# Reading an antibody interface with a UPF0728-like protein

The starting design is an antibody Fv that rests loops from both its heavy and light chains on a UPF0728-like protein from Eumetazoa.

Target: MPQNARALIAYGPYEACYLVEHRKSRLQGVETVLFKDGHTVEFEEIEDWNMVEIWVNGQCVFKCDIRDLDYGSDGDLDPLCKKALEAVREAY

Starting design: VH: QVQLQESGPGLVKPSQTLSLTCSFSGFSDTDDDAALGWIRQPSGKGLEWLAYIDYKDNTDYNPSLKSRLTISKDTSKNQVSLKITSVTAADTAVYFCARKEGSKLDYWGQGTLVTVSS VL: DIQMTQSTSSLSASVGDRVTITCRASQRILPMLAWYQQKPGKAVKLLIYYADLLESGVPSRFSGSGSGTDYTLTISSLQQEDFATYFCQQTYSPSETFGQGTKLEIK

In silico complex, binder last:
Amino acid sequence: MPQNARALIAYGPYEACYLVEHRKSRLQGVETVLFKDGHTVEFEEIEDWNMVEIWVNGQCVFKCDIRDLDYGSDGDLDPLCKKALEAVREAY
Amino acid sequence: QVQLQESGPGLVKPSQTLSLTCSFSGFSDTDDDAALGWIRQPSGKGLEWLAYIDYKDNTDYNPSLKSRLTISKDTSKNQVSLKITSVTAADTAVYFCARKEGSKLDYWGQGTLVTVSS
Amino acid sequence: DIQMTQSTSSLSASVGDRVTITCRASQRILPMLAWYQQKPGKAVKLLIYYADLLESGVPSRFSGSGSGTDYTLTISSLQQEDFATYFCQQTYSPSETFGQGTKLEIK
Repeated sequence: MPQNARALIAYGPYEACYLVEHRKSRLQGVETVLFKDGHTVEFEEIEDWNMVEIWVNGQCVFKCDIRDLDYGSDGDLDPLCKKALEAVREAY
Repeated sequence: QVQLQESGPGLVKPSQTLSLTCSFSGFSDTDDDAALGWIRQPSGKGLEWLAYIDYKDNTDYNPSLKSRLTISKDTSKNQVSLKITSVTAADTAVYFCARKEGSKLDYWGQGTLVTVSS
Repeated sequence: DIQMTQSTSSLSASVGDRVTITCRASQRILPMLAWYQQKPGKAVKLLIYYADLLESGVPSRFSGSGSGTDYTLTISSLQQEDFATYFCQQTYSPSETFGQGTKLEIK
């Protein structure tokens, strides 16, 4: 039984090129590894700068700094994306 | 190669202002993922984070010390500075400069000892 | 603030030993924990981030583990150059606090 978790990725803005805004380009790897594992991913903007939180069933199961995530990858080679996936799997 | 080197007065009298400078090389302080910061270690004790400054000069201070700390950066000289006002013997420590890349303190200087003594 | 406790202040071991150093957080830190190596008069060196990710250039004999509140640093076969003090740090929330350190002495 793959767990069909509903994962909420709450993400804060971060500054790049002198512009602070919410950007999802560094979240692509996390989204991809979760999708490949059969989970649904929803995004929510939060105000806490640099923050990434993954919520499953109303509990935060993973947190990281968005700047530590690789830009534009599919997540297979990003060890932080693998840790996020394991956290979602273990939430059940 | 990333390098950081602290410079300080060595000895400071109580009630004075402690001024520290960190010279850095091997990276740009305008890199949007990088911040520079100060950490201190009293003799035989643990490490205490003091302040960070990012590439756009946004500052973050340890709340317990915030009223006494000022961090600043001079990009033209590749230097970051820290001031601590109204020092006491409790401020005697080795002071480290470090680079913060995302959540990581990936490069540190060798530290500089500052003694607060009459 | 999140308190980081390293219950062992010093320990002695021989070259070749497997050594573990422990660190406890006062709350869950999900797994935003780093390990550092400090030698007197030298720059502090980052070893491990996110509990178990090895920093580039760090020998593979170093490893990290743990989750929730309890974390360990392991040196699988202690070398002469590993004489140092080891600190954990939580990077989960401000203020990003450090453990008190564990001094590793080589017999």

All structures and binding outcomes here are computed, not measured. Numbering runs sequentially along each chain.

On the heavy side, Tyr55 and Lys56 meet target Glu15, while Asp32 and Ser103 hydrogen-bond to target Cys17 and Asp68, respectively. Light Leu30, Met32 and Tyr92 gather around target Lys63, and light Pro31, Tyr50, Asp52 and Leu53 surround target Lys83. Each round modifies the best design so far, called the reference.

## Around target Lys63 and Asp68

If we make heavy Asn58Asp + light Leu30Ile, do we lose predicted affinity? No, it is about the same, and the reference stays. Heavy position 58 has no steady contact either way. Light Ile30 only grazes the target strand where leucine packed against Cys60, Val61 and Lys63. Several backbone hydrogen bonds disappear, but a new side-chain bond from light Tyr92 to target Lys63 may compensate.

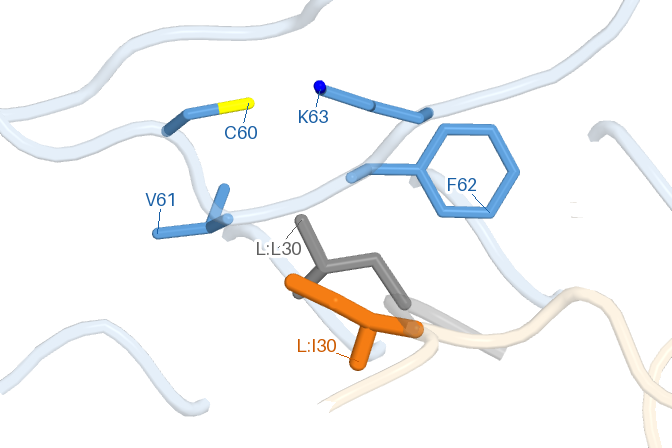
Light Leu30Ile beside target Cys60 to Lys63, with the old side chain gray, the new one orange and target residues blue. Here and below, any dashes link polar atoms that lie close in one sampled model; some don't hold up in repeat predictions, and the text doesn't count them.

After heavy Ser103Asn, does modelled binding go down? Yes, it does. Serine hydrogen-bonds to target Asp68, whereas the variant cannot be placed reliably. Asparagine can also donate a hydrogen bond, so the difficulty may be its size or geometry.

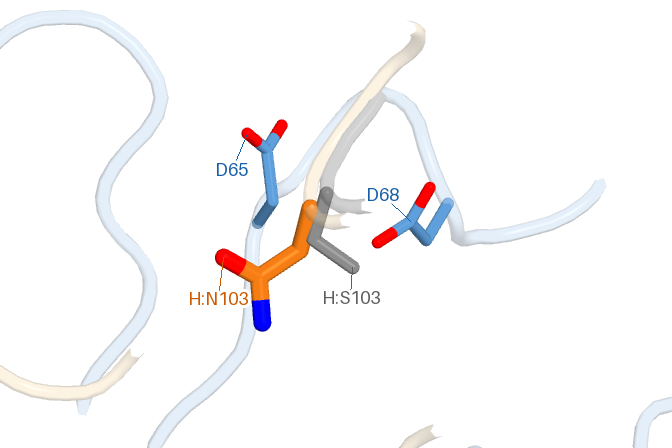
Heavy Ser103Asn with target Asp65 and Asp68.

Would light Met32Asp be expected to outcompete the reference? No, it would plausibly lose by a wide margin. Methionine lies against target Lys63 and Cys64, and no dependable pose emerges with aspartate. A short, charged side chain probably cannot replace that flexible, nonpolar packing.

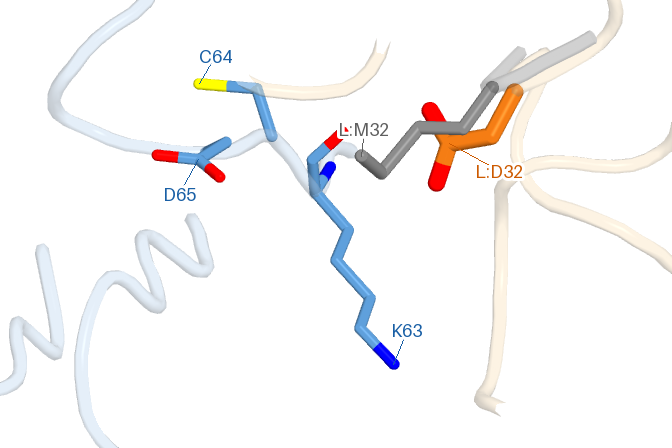
Light Met32Asp with target Lys63, Cys64 and Asp65.

## The heavy loops near target Arg67

Does heavy Asp32Pro cost predicted affinity? No, we gain affinity, and this becomes the reference. The hydrogen bond to the backbone of target Cys17 gives way to glancing contacts with target Glu15 and Arg67, while heavy Asp33 now packs against that arginine. Proline may restrain the loop in a shape that suits its neighbour.

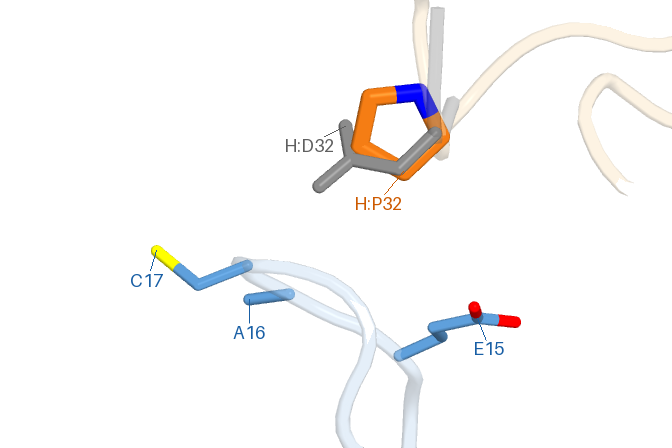
Heavy Asp32Pro with target Glu15, Ala16 and Cys17.

After heavy Asp33Ala + Ser103Asp, does computed binding weaken? Yes, it weakens, despite a new backbone bond from heavy Pro32 to target Arg67. Alanine loses the salt bridge to target Arg26 and most packing against Arg67. Heavy Asp103 keeps only the backbone bond to target Asp68 and brings like charges together. Either substitution could be responsible.

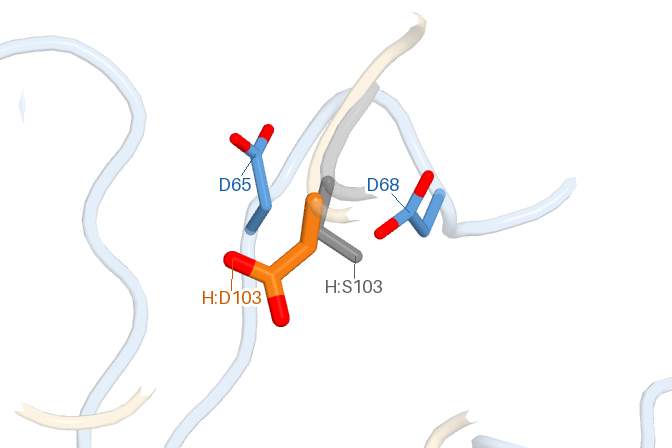
Heavy Ser103Asp with target Asp65 and Asp68.

## The second light loop and target Lys83

Would light Tyr50Thr outcompete the reference? No, it is predicted to fall far behind. Tyrosine packs against target Cys64, Asp68, Leu80 and Lys83, and hydrogen-bonds to Asp68 and the Asp65 backbone. Threonine yields no reliable pose and is probably too short to span that surface.

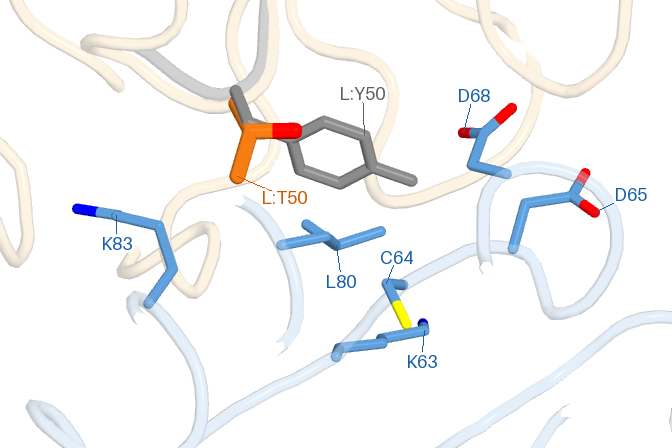
Light Tyr50Thr with target Cys64, Asp65, Asp68, Leu80 and Lys83.

If we make light Asp52Glu, do we lose modelled affinity? Yes, it falls sharply. Aspartate forms a salt bridge with target Lys83, while the variant's placement is uncertain. Glutamate keeps the charge but adds a methylene, which suggests that the carboxylate's exact position matters.

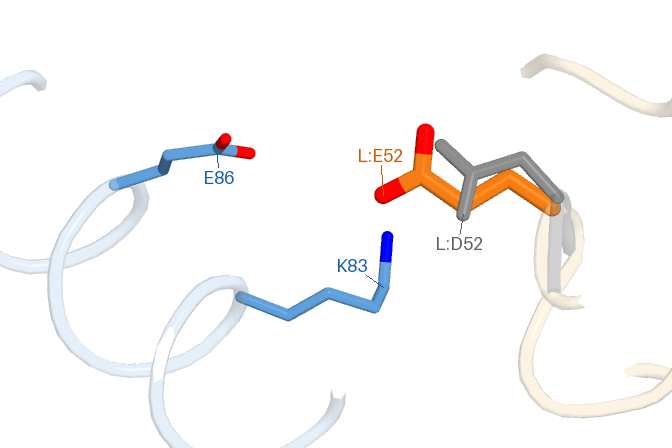
Light Asp52Glu, laid onto the earlier design's pose, with target Lys83 and Glu86.

## The third heavy loop and its neighbours

Following heavy Lys100Val, does predicted binding decline? Yes, it declines. Lysine sits near the like charge of target Arg67, so removing it might seem helpful. Valine makes no lasting contact, however, and the backbone bond between light Leu30 and target Lys63 is lost. An indirect effect on loop shape is possible.

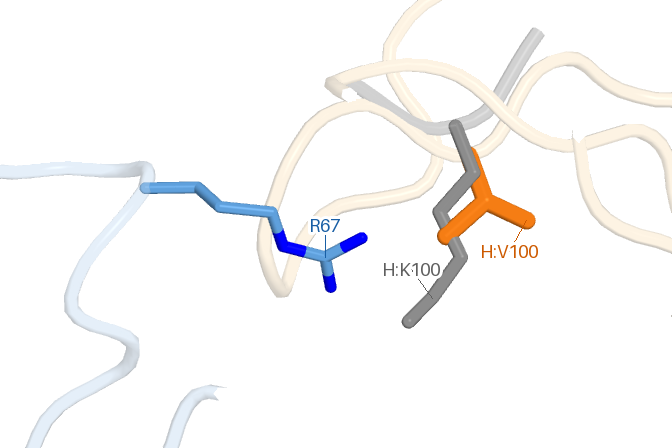
Heavy Lys100Val with target Arg67.

Would heavy Thr30Asn + Glu101His be expected to beat the reference? Yes, plausibly, and both substitutions carry forward. Heavy position 30 still has no steady contact, and position 101 still only brushes target Asp68, so contacts do not explain the gain. Removing a negative charge near that aspartate may help, but neither substitution is tested alone.

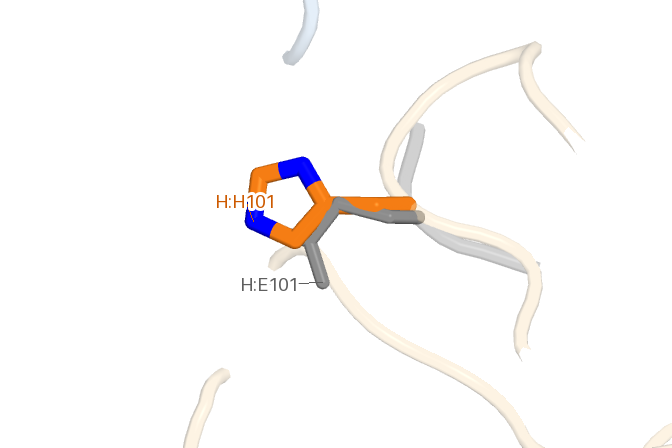
Heavy Glu101His, with no target residue close enough to draw.

Do we lose computed affinity with heavy Lys56Ser + Gly102Trp? Yes, a great deal. Serine gives up the salt bridge to target Glu15 and packing against Glu15 and Tyr18. Tryptophan presses on target Arg67 and Asp68, which glycine only skimmed, but heavy Asp33 loses its hold on target Arg26 and Arg67. The added packing apparently cannot repay two lost salt bridges.

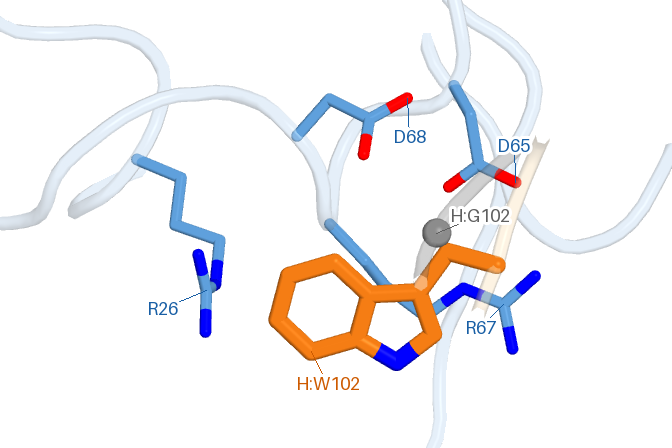
Heavy Gly102Trp with target Arg26, Asp65, Arg67 and Asp68.

## Around target Lys83 and Glu15

After light Asp52Gln, does modelled binding go down? Yes, steeply. Neutral glutamine cannot reproduce the salt bridge to target Lys83, and no trustworthy pose emerges. Taken with the glutamate result, this suggests that the site needs aspartate's short reach, probably along with its charge.

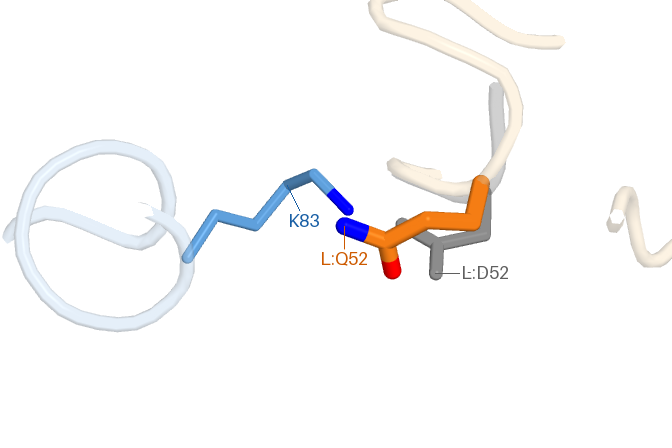
Light Asp52Gln, laid onto the earlier design's pose, with target Lys83.

Would heavy Tyr55His + light Leu53Asp outcompete the reference? No, it is predicted to lose heavily. The tyrosine packs and hydrogen-bonds at target Glu15 and Tyr18, and the leucine covers target Pro79, Leu80 and Lys83. The variant has no settled pose. Putting a charge on that largely nonpolar patch could be costly, though this round cannot separate the substitutions.

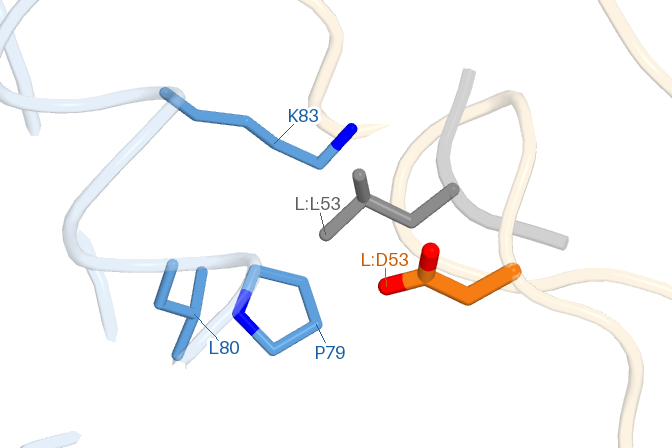
Light Leu53Asp with target Pro79, Leu80 and Lys83.

If we make light Pro31Asp, do we lose predicted affinity? No, we gain it, and the variant becomes the reference. Proline hardly reaches target Lys83, whereas aspartate packs against it and forms a salt bridge. The lysine seems to welcome a second acidic partner alongside light Asp52.

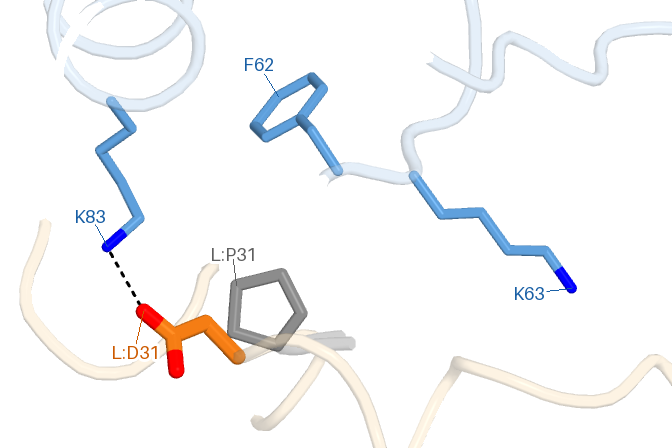
Light Pro31Asp with target Phe62, Lys63 and Lys83.

## From target Cys64 to Asp68

With light Met32Gln + Tyr50Asn, does computed binding drop? Yes, greatly. The pose shifts, and glutamine meets target Trp49 and Asn50 instead of Lys63 and Cys64. Light Asn50 still bonds to target Asp68 but no longer reaches Leu80 or Lys83, and heavy Tyr55 releases target Glu15. The original pair probably helps set the Fv's orientation.

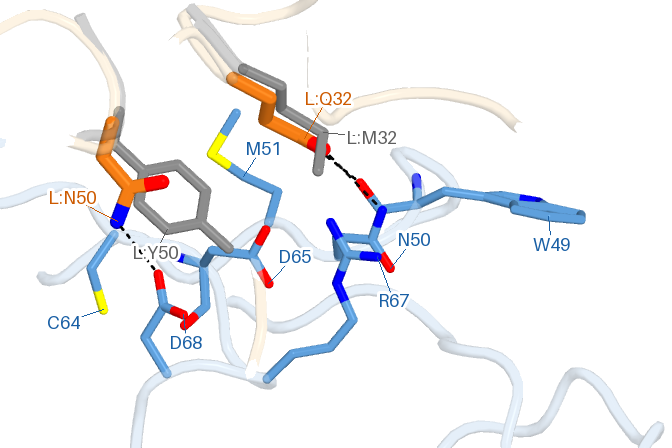
Light Met32Gln + Tyr50Asn, with the old binder laid onto the new pose, near target Trp49, Asn50, Cys64 and Asp68.

Would heavy Pro32Gln + Asp33Trp be expected to displace the reference? No, it would plausibly lose. Glutamine lacks even proline's faint contacts, and tryptophan keeps packing against target Arg67 but forfeits the salt bridge to target Arg26. Lost charge pairing, a looser loop or both may account for this.

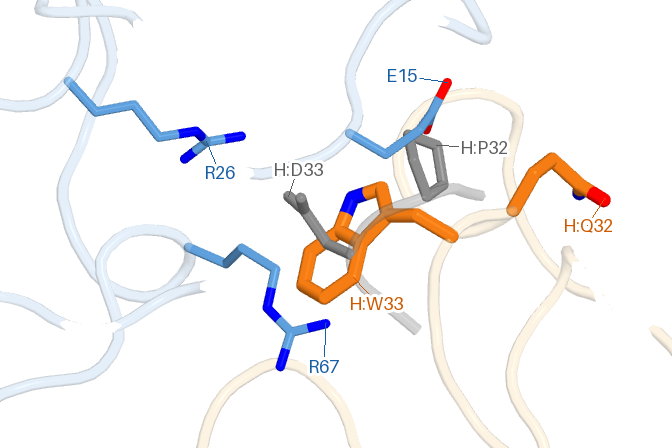
Heavy Pro32Gln + Asp33Trp with target Glu15, Arg26 and Arg67.

Does heavy His101Arg + light Tyr50Trp cost modelled affinity? Yes, the loss is large. The Fv adopts a different pose, with arginine merely grazing target Asp68 and Asp70. Tryptophan lies against target Met51 and Lys63 to Asp65, without tyrosine's hydrogen bonds. An aromatic ring alone may be insufficient, although the arginine could share the blame.

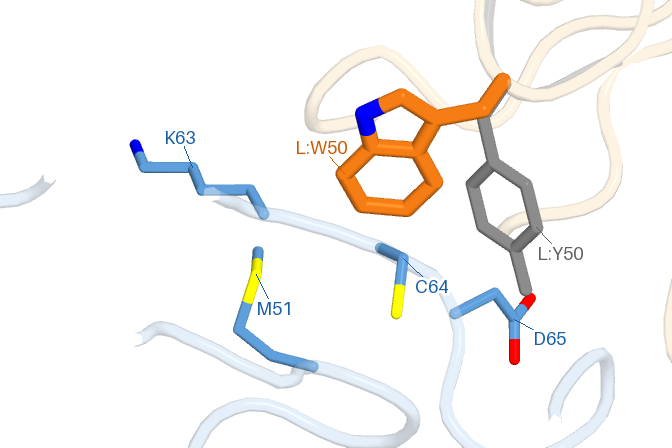
Light Tyr50Trp, with the old binder laid onto the new pose, near target Met51 and Lys63 to Asp65.

## The third light loop and second heavy loop

After light Tyr92Ala, does predicted binding go down? Yes, it falls. Tyrosine packs against target Lys63 and bonds to it through the light chain's backbone, and alanine keeps neither contact. Light Leu30 gains packing against that lysine, apparently too little to replace the ring.

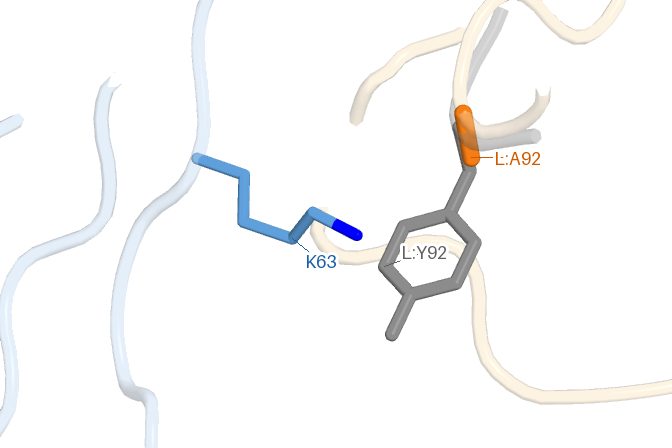
Light Tyr92Ala with target Lys63.

Would heavy Tyr55His + light Pro94Lys outcompete the reference? Yes, it is predicted to, and both substitutions are kept. Histidine retains the hydrogen bond and packing at target Glu15 but drops the contact with target Tyr18. Light position 94 has no steady contact before or after, so contacts leave the gain unexplained. Histidine's acceptance here suggests that light Leu53Asp drove the earlier paired loss.

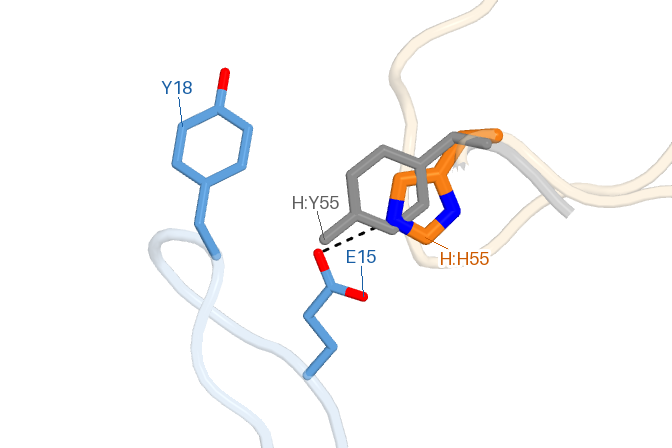
Heavy Tyr55His with target Glu15 and Tyr18.

## The whole interface

The best design carries heavy Thr30Asn + Asp32Pro + Tyr55His + Glu101His and light Pro31Asp + Pro94Lys. Its interface is confidently modelled, and its predicted binding is far better than that of the starting design.

Final design: VH: QVQLQESGPGLVKPSQTLSLTCSFSGFSDNDPDAALGWIRQPSGKGLEWLAYIDHKDNTDYNPSLKSRLTISKDTSKNQVSLKITSVTAADTAVYFCARKHGSKLDYWGQGTLVTVSS VL: DIQMTQSTSSLSASVGDRVTITCRASQRILDMLAWYQQKPGKAVKLLIYYADLLESGVPSRFSGSGSGTDYTLTISSLQQEDFATYFCQQTYSKSETFGQGTKLEIK

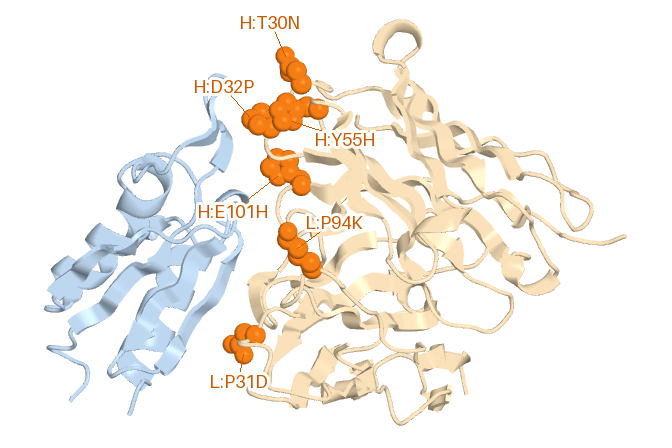
The final complex, with the target pale blue, the binder pale orange and side chains that differ from the start as orange spheres.

On the light chain, the predictions favor Tyr50 bridging target Cys64, Asp68, Leu80 and Lys83, with aspartates at positions 31 and 52 pairing with that lysine. They also favor packing from light Met32 and Tyr92 around target Lys63, and probably a nonpolar light Leu53 over target Pro79 and Leu80.

On the heavy chain, they favor proline at 32, an acid at 33 for target Arg26, and a small hydroxyl at 103 for target Asp68. A hydrogen-bonding ring at heavy 55 and lysine at heavy 56 serve target Glu15, though the evidence for heavy 33, 55 and 56 comes from paired substitutions.

The predictions argue against lengthening light Asp52, replacing light Tyr50, putting acids at the nonpolar packing sites, or trading salt bridges for bulk. They also prefer heavy Lys100 to valine, so a nearby like charge is not reason enough to remove a residue.